The target is a DUF424 domain-containing protein from Candidatus Woesearchaeota.

Target sequence: MLVVRKISYEHGIILVAADKELLGKRFEEAGLQLDLTSPFYEGAETAESELPSLLKKAYITHLVGKRAVEIAIREGIVDRRNVIEVEGIPHAETVCAEA

Starting nanobody, numbered sequentially along the chain: QVQLVESGGGPVEAGGSLRLSCAASGRTSRILTMAWFRQAPGKEREFLSVLWWPIDTTSIADSVKGRFTMSRDPAKITVYLQMNGLKPEDTAVYYCAAAPRFDPILAVRPPHYDDWGQGTQVTVSS

A model of the two together, with the target as the first chain:
């Protein structure tokens, strides 16, 4: 189960997705902070099966957690080599490349 | 390219207030994040605050929380830093920065930002 926030912006949809079990937790490593107590991650409960279609429509994606990131890797949205971890929690952000 | 111009700096007595402005021009349509940093002589740039433009949300560094407030002009690509209760240790060059990125984790780090202003000097006398 995920939590997903969709934000309409001038250039498209910004999609924020996090694994639900991470909400309310905070991780810190090497000067980076991953803070899921933040309102930044407030969104709707969303089935993992719904995420692929949302990813395809998003201009920007911000993804936190093993489930969200692995789905995005499988969909070809995230390159595994660009994933950043904080205390073992994977995180990725993508921006749609418009030529 | 985005051009950033800071203004509003200058001398001020301890306990006083200043309001800094940062106006963006050029290729501004892709700006997602704007931030304030400062740098005292001989020190590294210090994160002060960030605004995420699409969600109109700000975050303030603990060191200045309660004294500094970041805001924006919704009609322009302009951000402000309201600084109250100024102290001599607030003396620094204040920088505005902008990025086409949305990442709340990396926004405290200077390499997150593509474009920087030339800075405005704030000098707080005791």
């Amino acid at each position: 189960m995920l939590v997903v926030r969709k934000i309409s912006y001038e250039h498209g949809i910004i999609l924020v997705a996090a694994d639900k079990e991470l909400l309310g937790k905070r991780f810190e490593e090497a000067g980076l902070q991953l803070d899921l107590t933040s309102p930044f991650y407030e969104g709707a409960e969303t089935a993992e099966s719904e995420l692929p279609s949302l990813l395809k429509k998003a201009y920007i994606t911000h993804l936190v957690g093993k489930r969200a990131v692995e789905i995005a890797i499988r969909e070809g949205i995230v390159d595994r080599r660009n994933v950043i971890e904080v205390e073992g929690i994977p995180h990725a952000e993508t921006v749609c490349a418009e030529a | 390219q985005v051009q950033l111009v800071e203004s509003g700096g200058g001398p001020v007595e301890a306990g006083g207030s200043l309001r800094l402005s940062c106006a963006a021009s050029g290729r501004t349509s892709r700006i997602l994040t704007m931030a304030w940093f400062r740098q005292a002589p001989g020190k590294e740039r210090e994160f002060l605050s960030v605004l995420w433009w699409p969600i109109d949300t700000t975050s303030i560094a603990d060191s200045v929380k309660g004294r500094f407030t970041m805001s924006r002009d919704p009609a322009k690509i302009t951000v402000y830093l309201q600084m109250n209760g100024l102290k001599p240790e607030d003396t620094a060059v204040y920088y505005c920065a902008a990025a086409p990125r949305f990442d709340p984790i990396l926004a405290v780090r200077p390499p997150h930002y593509d474009d920087w202003g030339q800075g405005t000097q704030v000098t707080v006398s005791s």

All structures and binding effects described here, however plausible, are computed rather than measured.

## Variant 1: S29Y, L106Y

In the starting nanobody, the first parent, S29 in CDR1 makes a backbone hydrogen bond to target H11, and L106 in CDR3 rests against target I84. With tyrosine at both positions, predicted affinity is lower. The variant cannot be placed reliably on the target, so either ring might be too bulky.

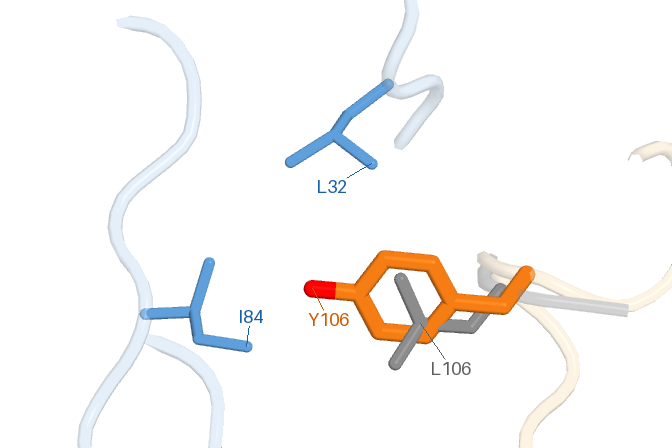
L106Y near target L32 and I84, with the old side chain gray, the new one orange and target residues blue. The close-ups each come from a single predicted structure, whose polar contacts are dashed; the description keeps to bonds found in a majority of the models.

## Variant 2: P54L, F102E

P54 in CDR2 contacts target Y9 and I14. F102 in CDR3 lies against target I14 and F40, with a backbone hydrogen bond to target E93. The variant is a poorer predicted binder, and its pose is uncertain. Glutamate probably suits neither the hydrophobic patch nor the nearby acid, though P54L may contribute.

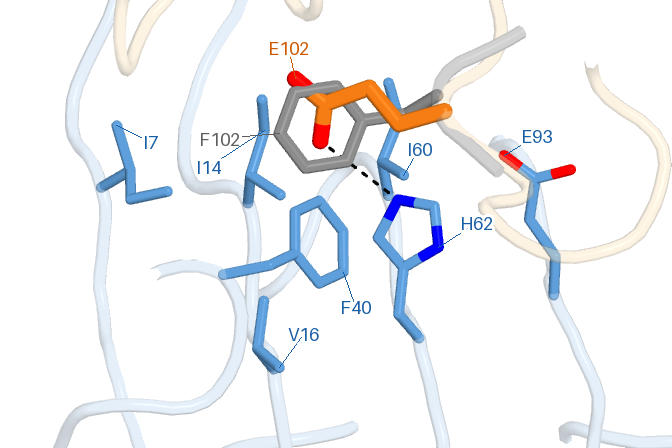
F102E with target I14, F40, I60 and E93.

## Variant 3: R101S, F102I

These substitutions replace CDR3's R101, which only grazes target E93, and the neighboring F102 ring. Predicted affinity is essentially unchanged, and the parent stays. S101 hydrogen-bonds to target E93, while I102 keeps the phenylalanine's contacts and adds target I60. Position 102 apparently need not be aromatic, at least alongside S101.

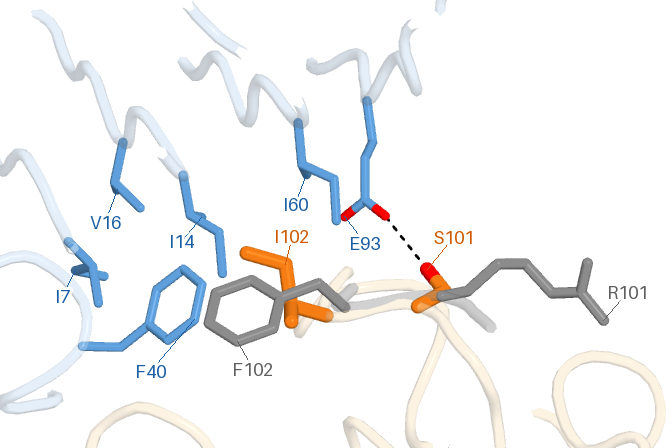
F102I and R101S with target I14, F40, I60 and E93.

## Variant 4: L32V, P54W, R101Y

Binder L32 in CDR1 touches target Y9 and I60, P54 meets target Y9 and I14, and R101 brushes target E93. The calculation disfavors this variant. No dependable pose emerges; tryptophan may crowd proline's small site, but the three effects cannot be separated.

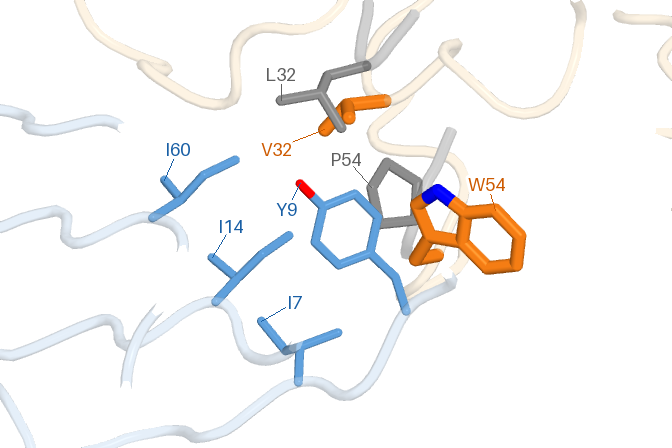
P54W and L32V with target I7, Y9, I14 and I60.

## Variant 5: P100K, I105V

In CDR3, P100 just reaches target V95, and I105 sits against target L32, L34 and H91. The variant is predicted to bind better and becomes the parent, with both substitutions. V105 keeps the same partners, and K100 makes no consistent contact. The contacts leave the gain unexplained, although replacing proline could let the loop settle differently.

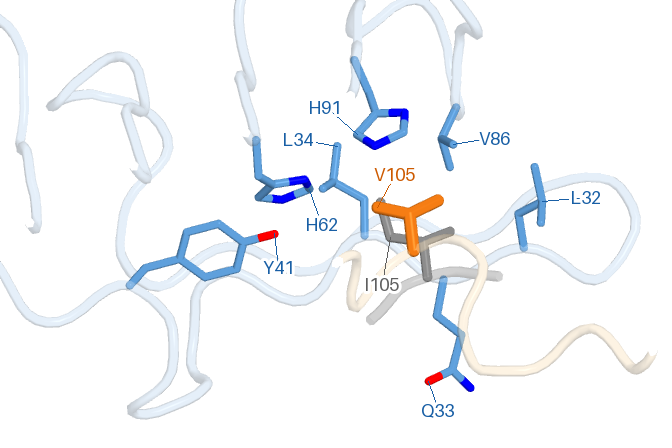
I105V with target L32, L34, Y41 and H91.

## Variant 6: L32F, R101G

In this parent, binder L32 contacts target Y9 and I14, and R101 forms a salt bridge with target E93. Predicted affinity is lower after the two substitutions. F32 meets target Y9 and I60, G101 hardly reaches E93, and binder F102 trades target I7 for I60. The lost salt bridge is a plausible cause, though the larger residue at 32 may also matter.

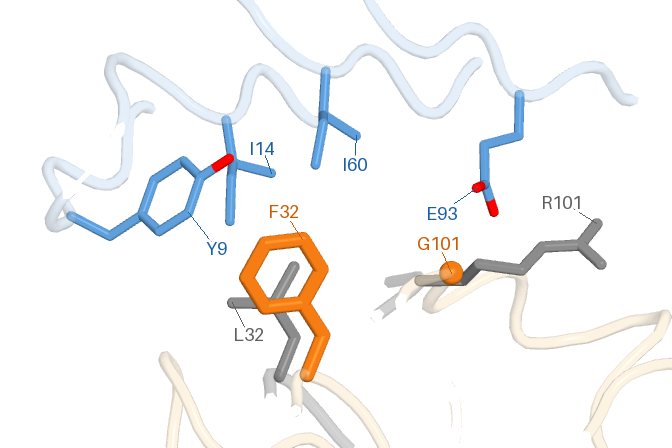
L32F and R101G with target Y9, I14, I60 and E93.

## Variant 7: F102L, V105P, R109K

All three sites are in CDR3: F102 covers target I7, I14 and F40, V105 touches target L32, L34 and H91, and R109 leans on target L32. The result is a poorer predicted binder. L102 loses target I7 but gains a backbone hydrogen bond to E93, P105 exchanges target L32 for Q33, and K109 keeps its partner. Binder W52 also leaves target F40. Thinner hydrophobic packing may be responsible.

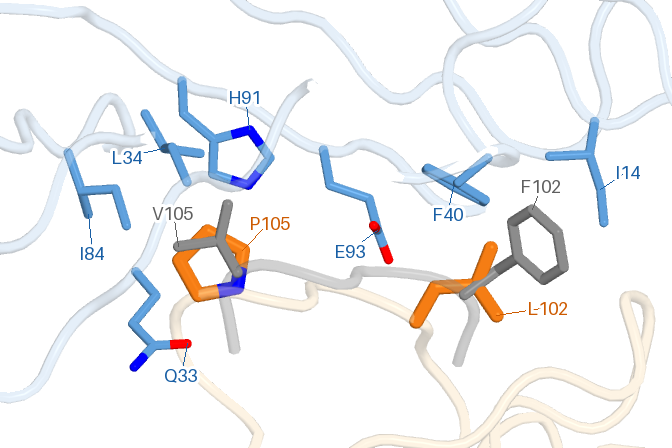
V105P and F102L with target I14, Q33, L34, F40 and H91.

## Variant 8: L32T, D103L, P104Y

Binder L32 lies against target Y9 and I14. In CDR3, D103 hydrogen-bonds to target H62 and H91 but sits close to the like-charged E93, while P104 contacts target F40 and H62. This variant is strongly favored by the calculation, and all three substitutions enter the parent.

T32 and L103 only skim target I60 and E93, respectively, and Y104 keeps proline's partners. Binder F102 shifts from target I7 to I60, and binder W52 loses target F40. Relief of charge repulsion and a broader aromatic surface at 104 could outweigh the lost hydrogen bonds, but neither is tested alone.

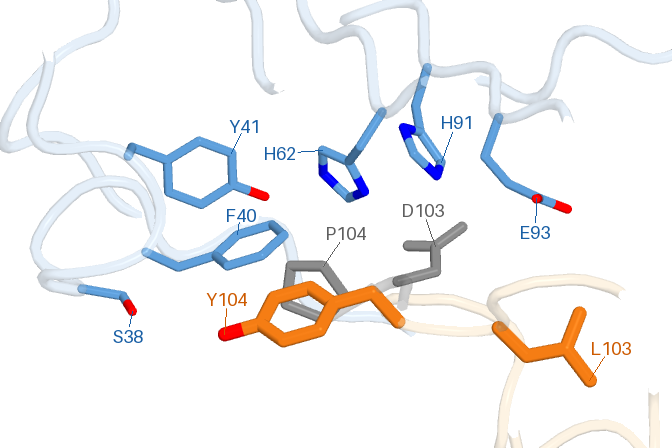
P104Y and D103L with target F40, Y41, H62, H91 and E93.

## Variant 9: W53V, A99S

Neither W53 in CDR2 nor A99 in CDR3 makes a lasting contact with the target. Predicted affinity is higher, so both substitutions are carried forward. V53 and S99 also stay clear of the target, so any explanation is indirect, perhaps involving the shape of the loops.

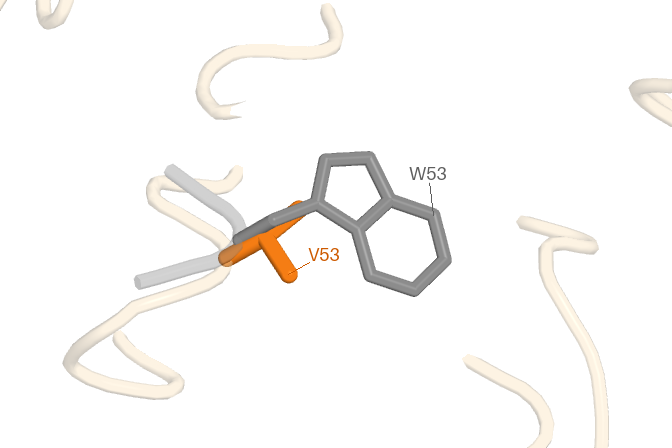
W53V, with no target residue close enough to be drawn.

## Variant 10: I55W, Y104H, R109M

I55 in CDR2 contacts target I7 and F40. Y104 now hydrogen-bonds to target S38 and nestles against target F40, Y41 and H62. R109 lies along target L32 and hydrogen-bonds to the backbone of target A30. The variant is predicted to bind much worse and has no trustworthy pose. Histidine may fall short of tyrosine's reach, methionine cannot donate arginine's hydrogen bond, and tryptophan may be too large.

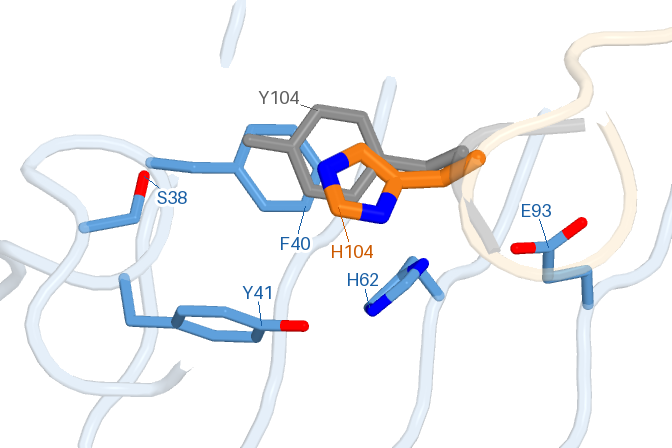
Y104H with target S38, F40, Y41, H62 and E93.

## Variant 11: T32L, K100P, Y104P

These substitutions restore three starting residues. Binder T32 lightly touches target Y9 and I60, K100 grazes target V95, and Y104 occupies its site by target F40. Predicted affinity is far lower, and the binding position becomes uncertain. Losing tyrosine's extensive contacts is a likely cause, though a proline at 100 could also constrain CDR3. The retained L103 is evidently not enough by itself.

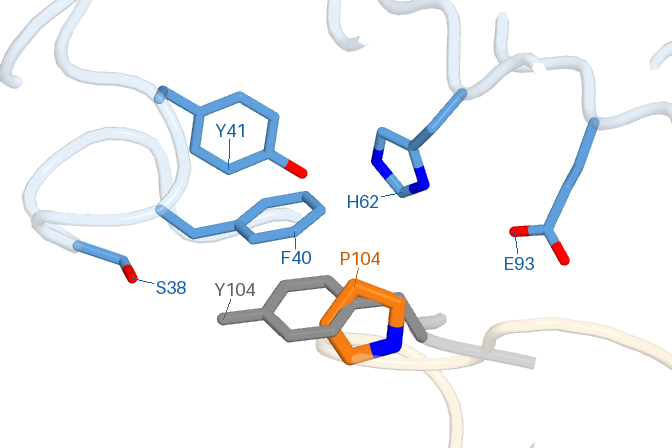
Y104P with target S38, F40, Y41, H62 and E93.

## Variant 12: P54M, V105N

P54 sits against target Y9 and I14, and V105 against target L34 and H91. The calculation strongly disfavors the pair. M54 keeps proline's partners, while N105 retains target L34, loses H91 and hydrogen-bonds to Y41. Binder R30, I55 and R101 lose packing with target H11, F40 and E93, respectively. One polar bond seemingly cannot repay this wider loosening, which either substitution could cause.

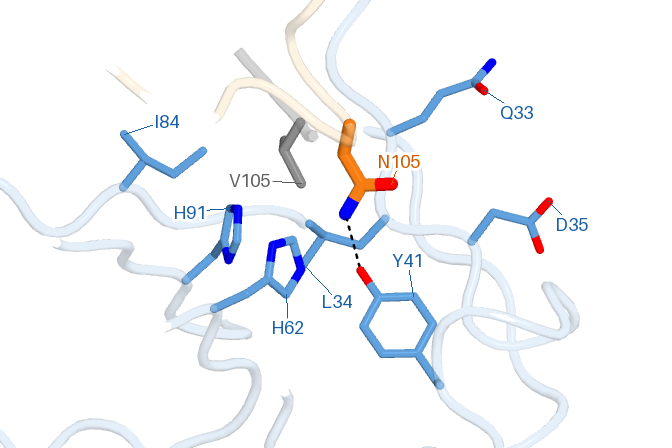
V105N with target L34, Y41, H62 and H91.

## Variant 13: L106M, R109F

L106 contacts target L32 and I84, and R109 touches target L32 while bonding to the A30 backbone. This is a much poorer predicted binder. Both new side chains keep the hydrophobic contacts, but F109 cannot make the hydrogen bond, and binder R101 loses its packing against target E93. The missing bond may matter, as may methionine's greater flexibility.

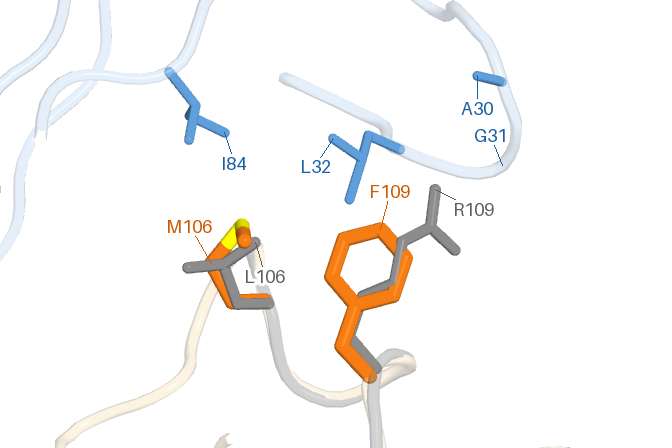
L106M and R109F with target A30, G31, L32 and I84.

## Variant 14: F102G, L106F

F102 rests on target F40 and I60, and L106 on target L32 and I84. With these substitutions, predicted affinity is much lower. No convincing pose is found. Glycine probably leaves a hydrophobic gap and loosens the loop, while a ring at 106 may fit badly, as suspected for tyrosine.

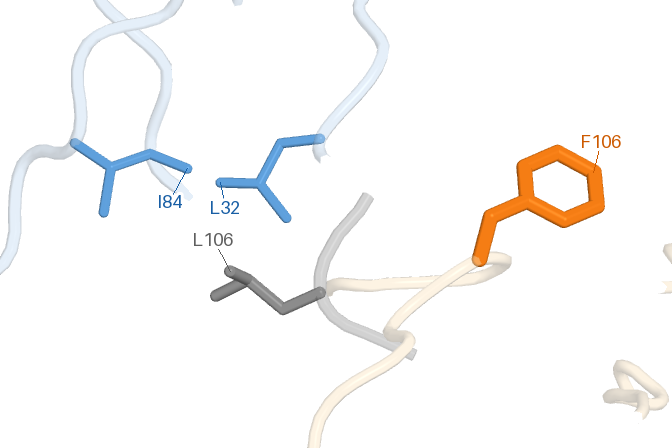
L106F laid onto the parent's pose, with target L32 and I84.

## Variant 15: R30S, F102R

R30 in CDR1 lies against target H11 and hydrogen-bonds to target Y59, while F102 covers target F40 and I60. The variant is predicted to bind worse. Its pose shifts, with S30 just reaching target V95 and R102 making only a backbone hydrogen bond to target E93. Binder L103 now meets target I14, F40 and the H62 region through packing and a backbone hydrogen bond, but binder S29, P54 and I55 lose target H11, I14 and I7, respectively. Leucine appears to fill in, imperfectly, for the missing phenylalanine.

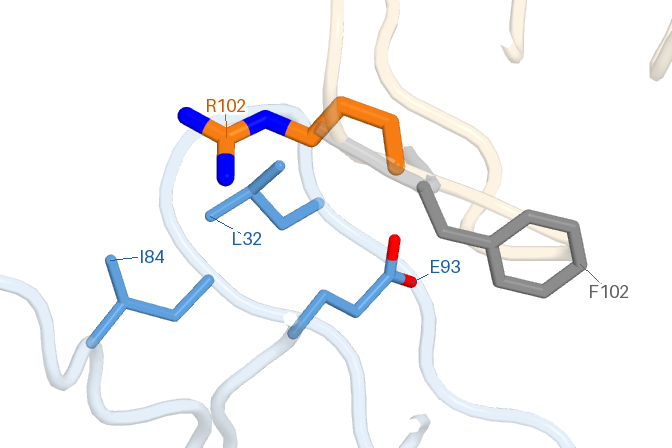
F102R with target L32, I84 and E93, the parent laid onto the new pose.

## Variant 16: S29G, R30Y, P54L

S29 and R30 hold CDR1 against target H11, R30 also bonds to target Y59, and P54 contacts target Y9 and I14. The variant is heavily disfavored by the calculation. L54 keeps proline's partners, but G29 and Y30 make no stable contact, and binder R101 loses packing with target E93. The release of CDR1 probably accounts for much of the drop.

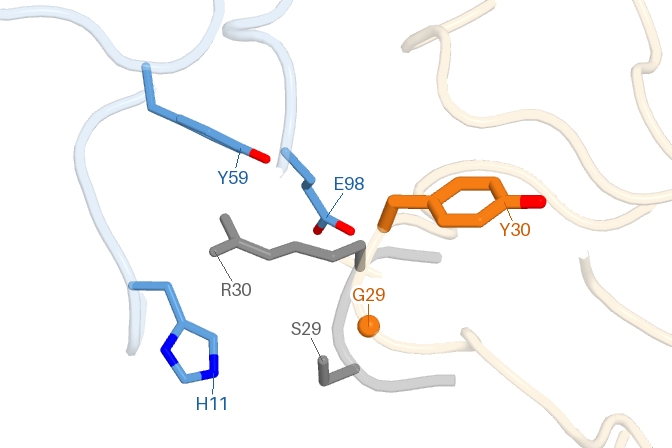
R30Y and S29G with target H11, Y59 and E98.

## The resulting design

Variant 9 is the best design overall, carrying L32T, W53V, A99S, P100K, D103L, P104Y and I105V. It is predicted to bind far better than the starting nanobody, with a confidently modelled interface.

Final sequence: QVQLVESGGGPVEAGGSLRLSCAASGRTSRITTMAWFRQAPGKEREFLSVLWVPIDTTSIADSVKGRFTMSRDPAKITVYLQMNGLKPEDTAVYYCAASKRFLYVLAVRPPHYDDWGQGTQVTVSS

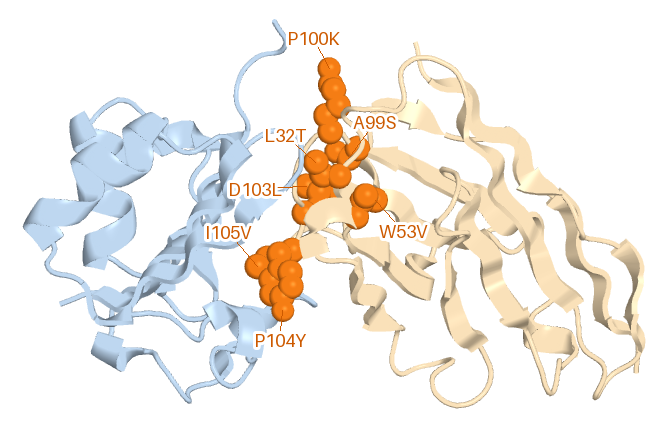
The final complex, with the target pale blue, the binder pale orange and side chains that differ from the start as orange spheres.

## What this target wants

The predictions favor hydrophobic CDR3 side chains across the target's nonpolar surface. These are phenylalanine at binder 102 against target F40 and I60 (isoleucine is tolerated alongside S101), tyrosine at 104 against target F40, Y41 and H62 with a hydrogen bond to S38, valine at 105 against target L34 and H91, and leucine at 106 against target L32 and I84. In CDR2, compact P54 and aliphatic I55 cover target I7, Y9, I14 and F40.

Polar contacts complete the favored interface: binder S29 and R30 with target H11 and Y59, binder R101 with target E93, and binder R109 with the target A30 backbone.

The predictions argue against an acid near target E93, charge or glycine at binder 102, asparagine or proline at 105, and bulkier residues at 54, 55 or 106. Because every variant combines substitutions, these preferences for individual positions remain inferences.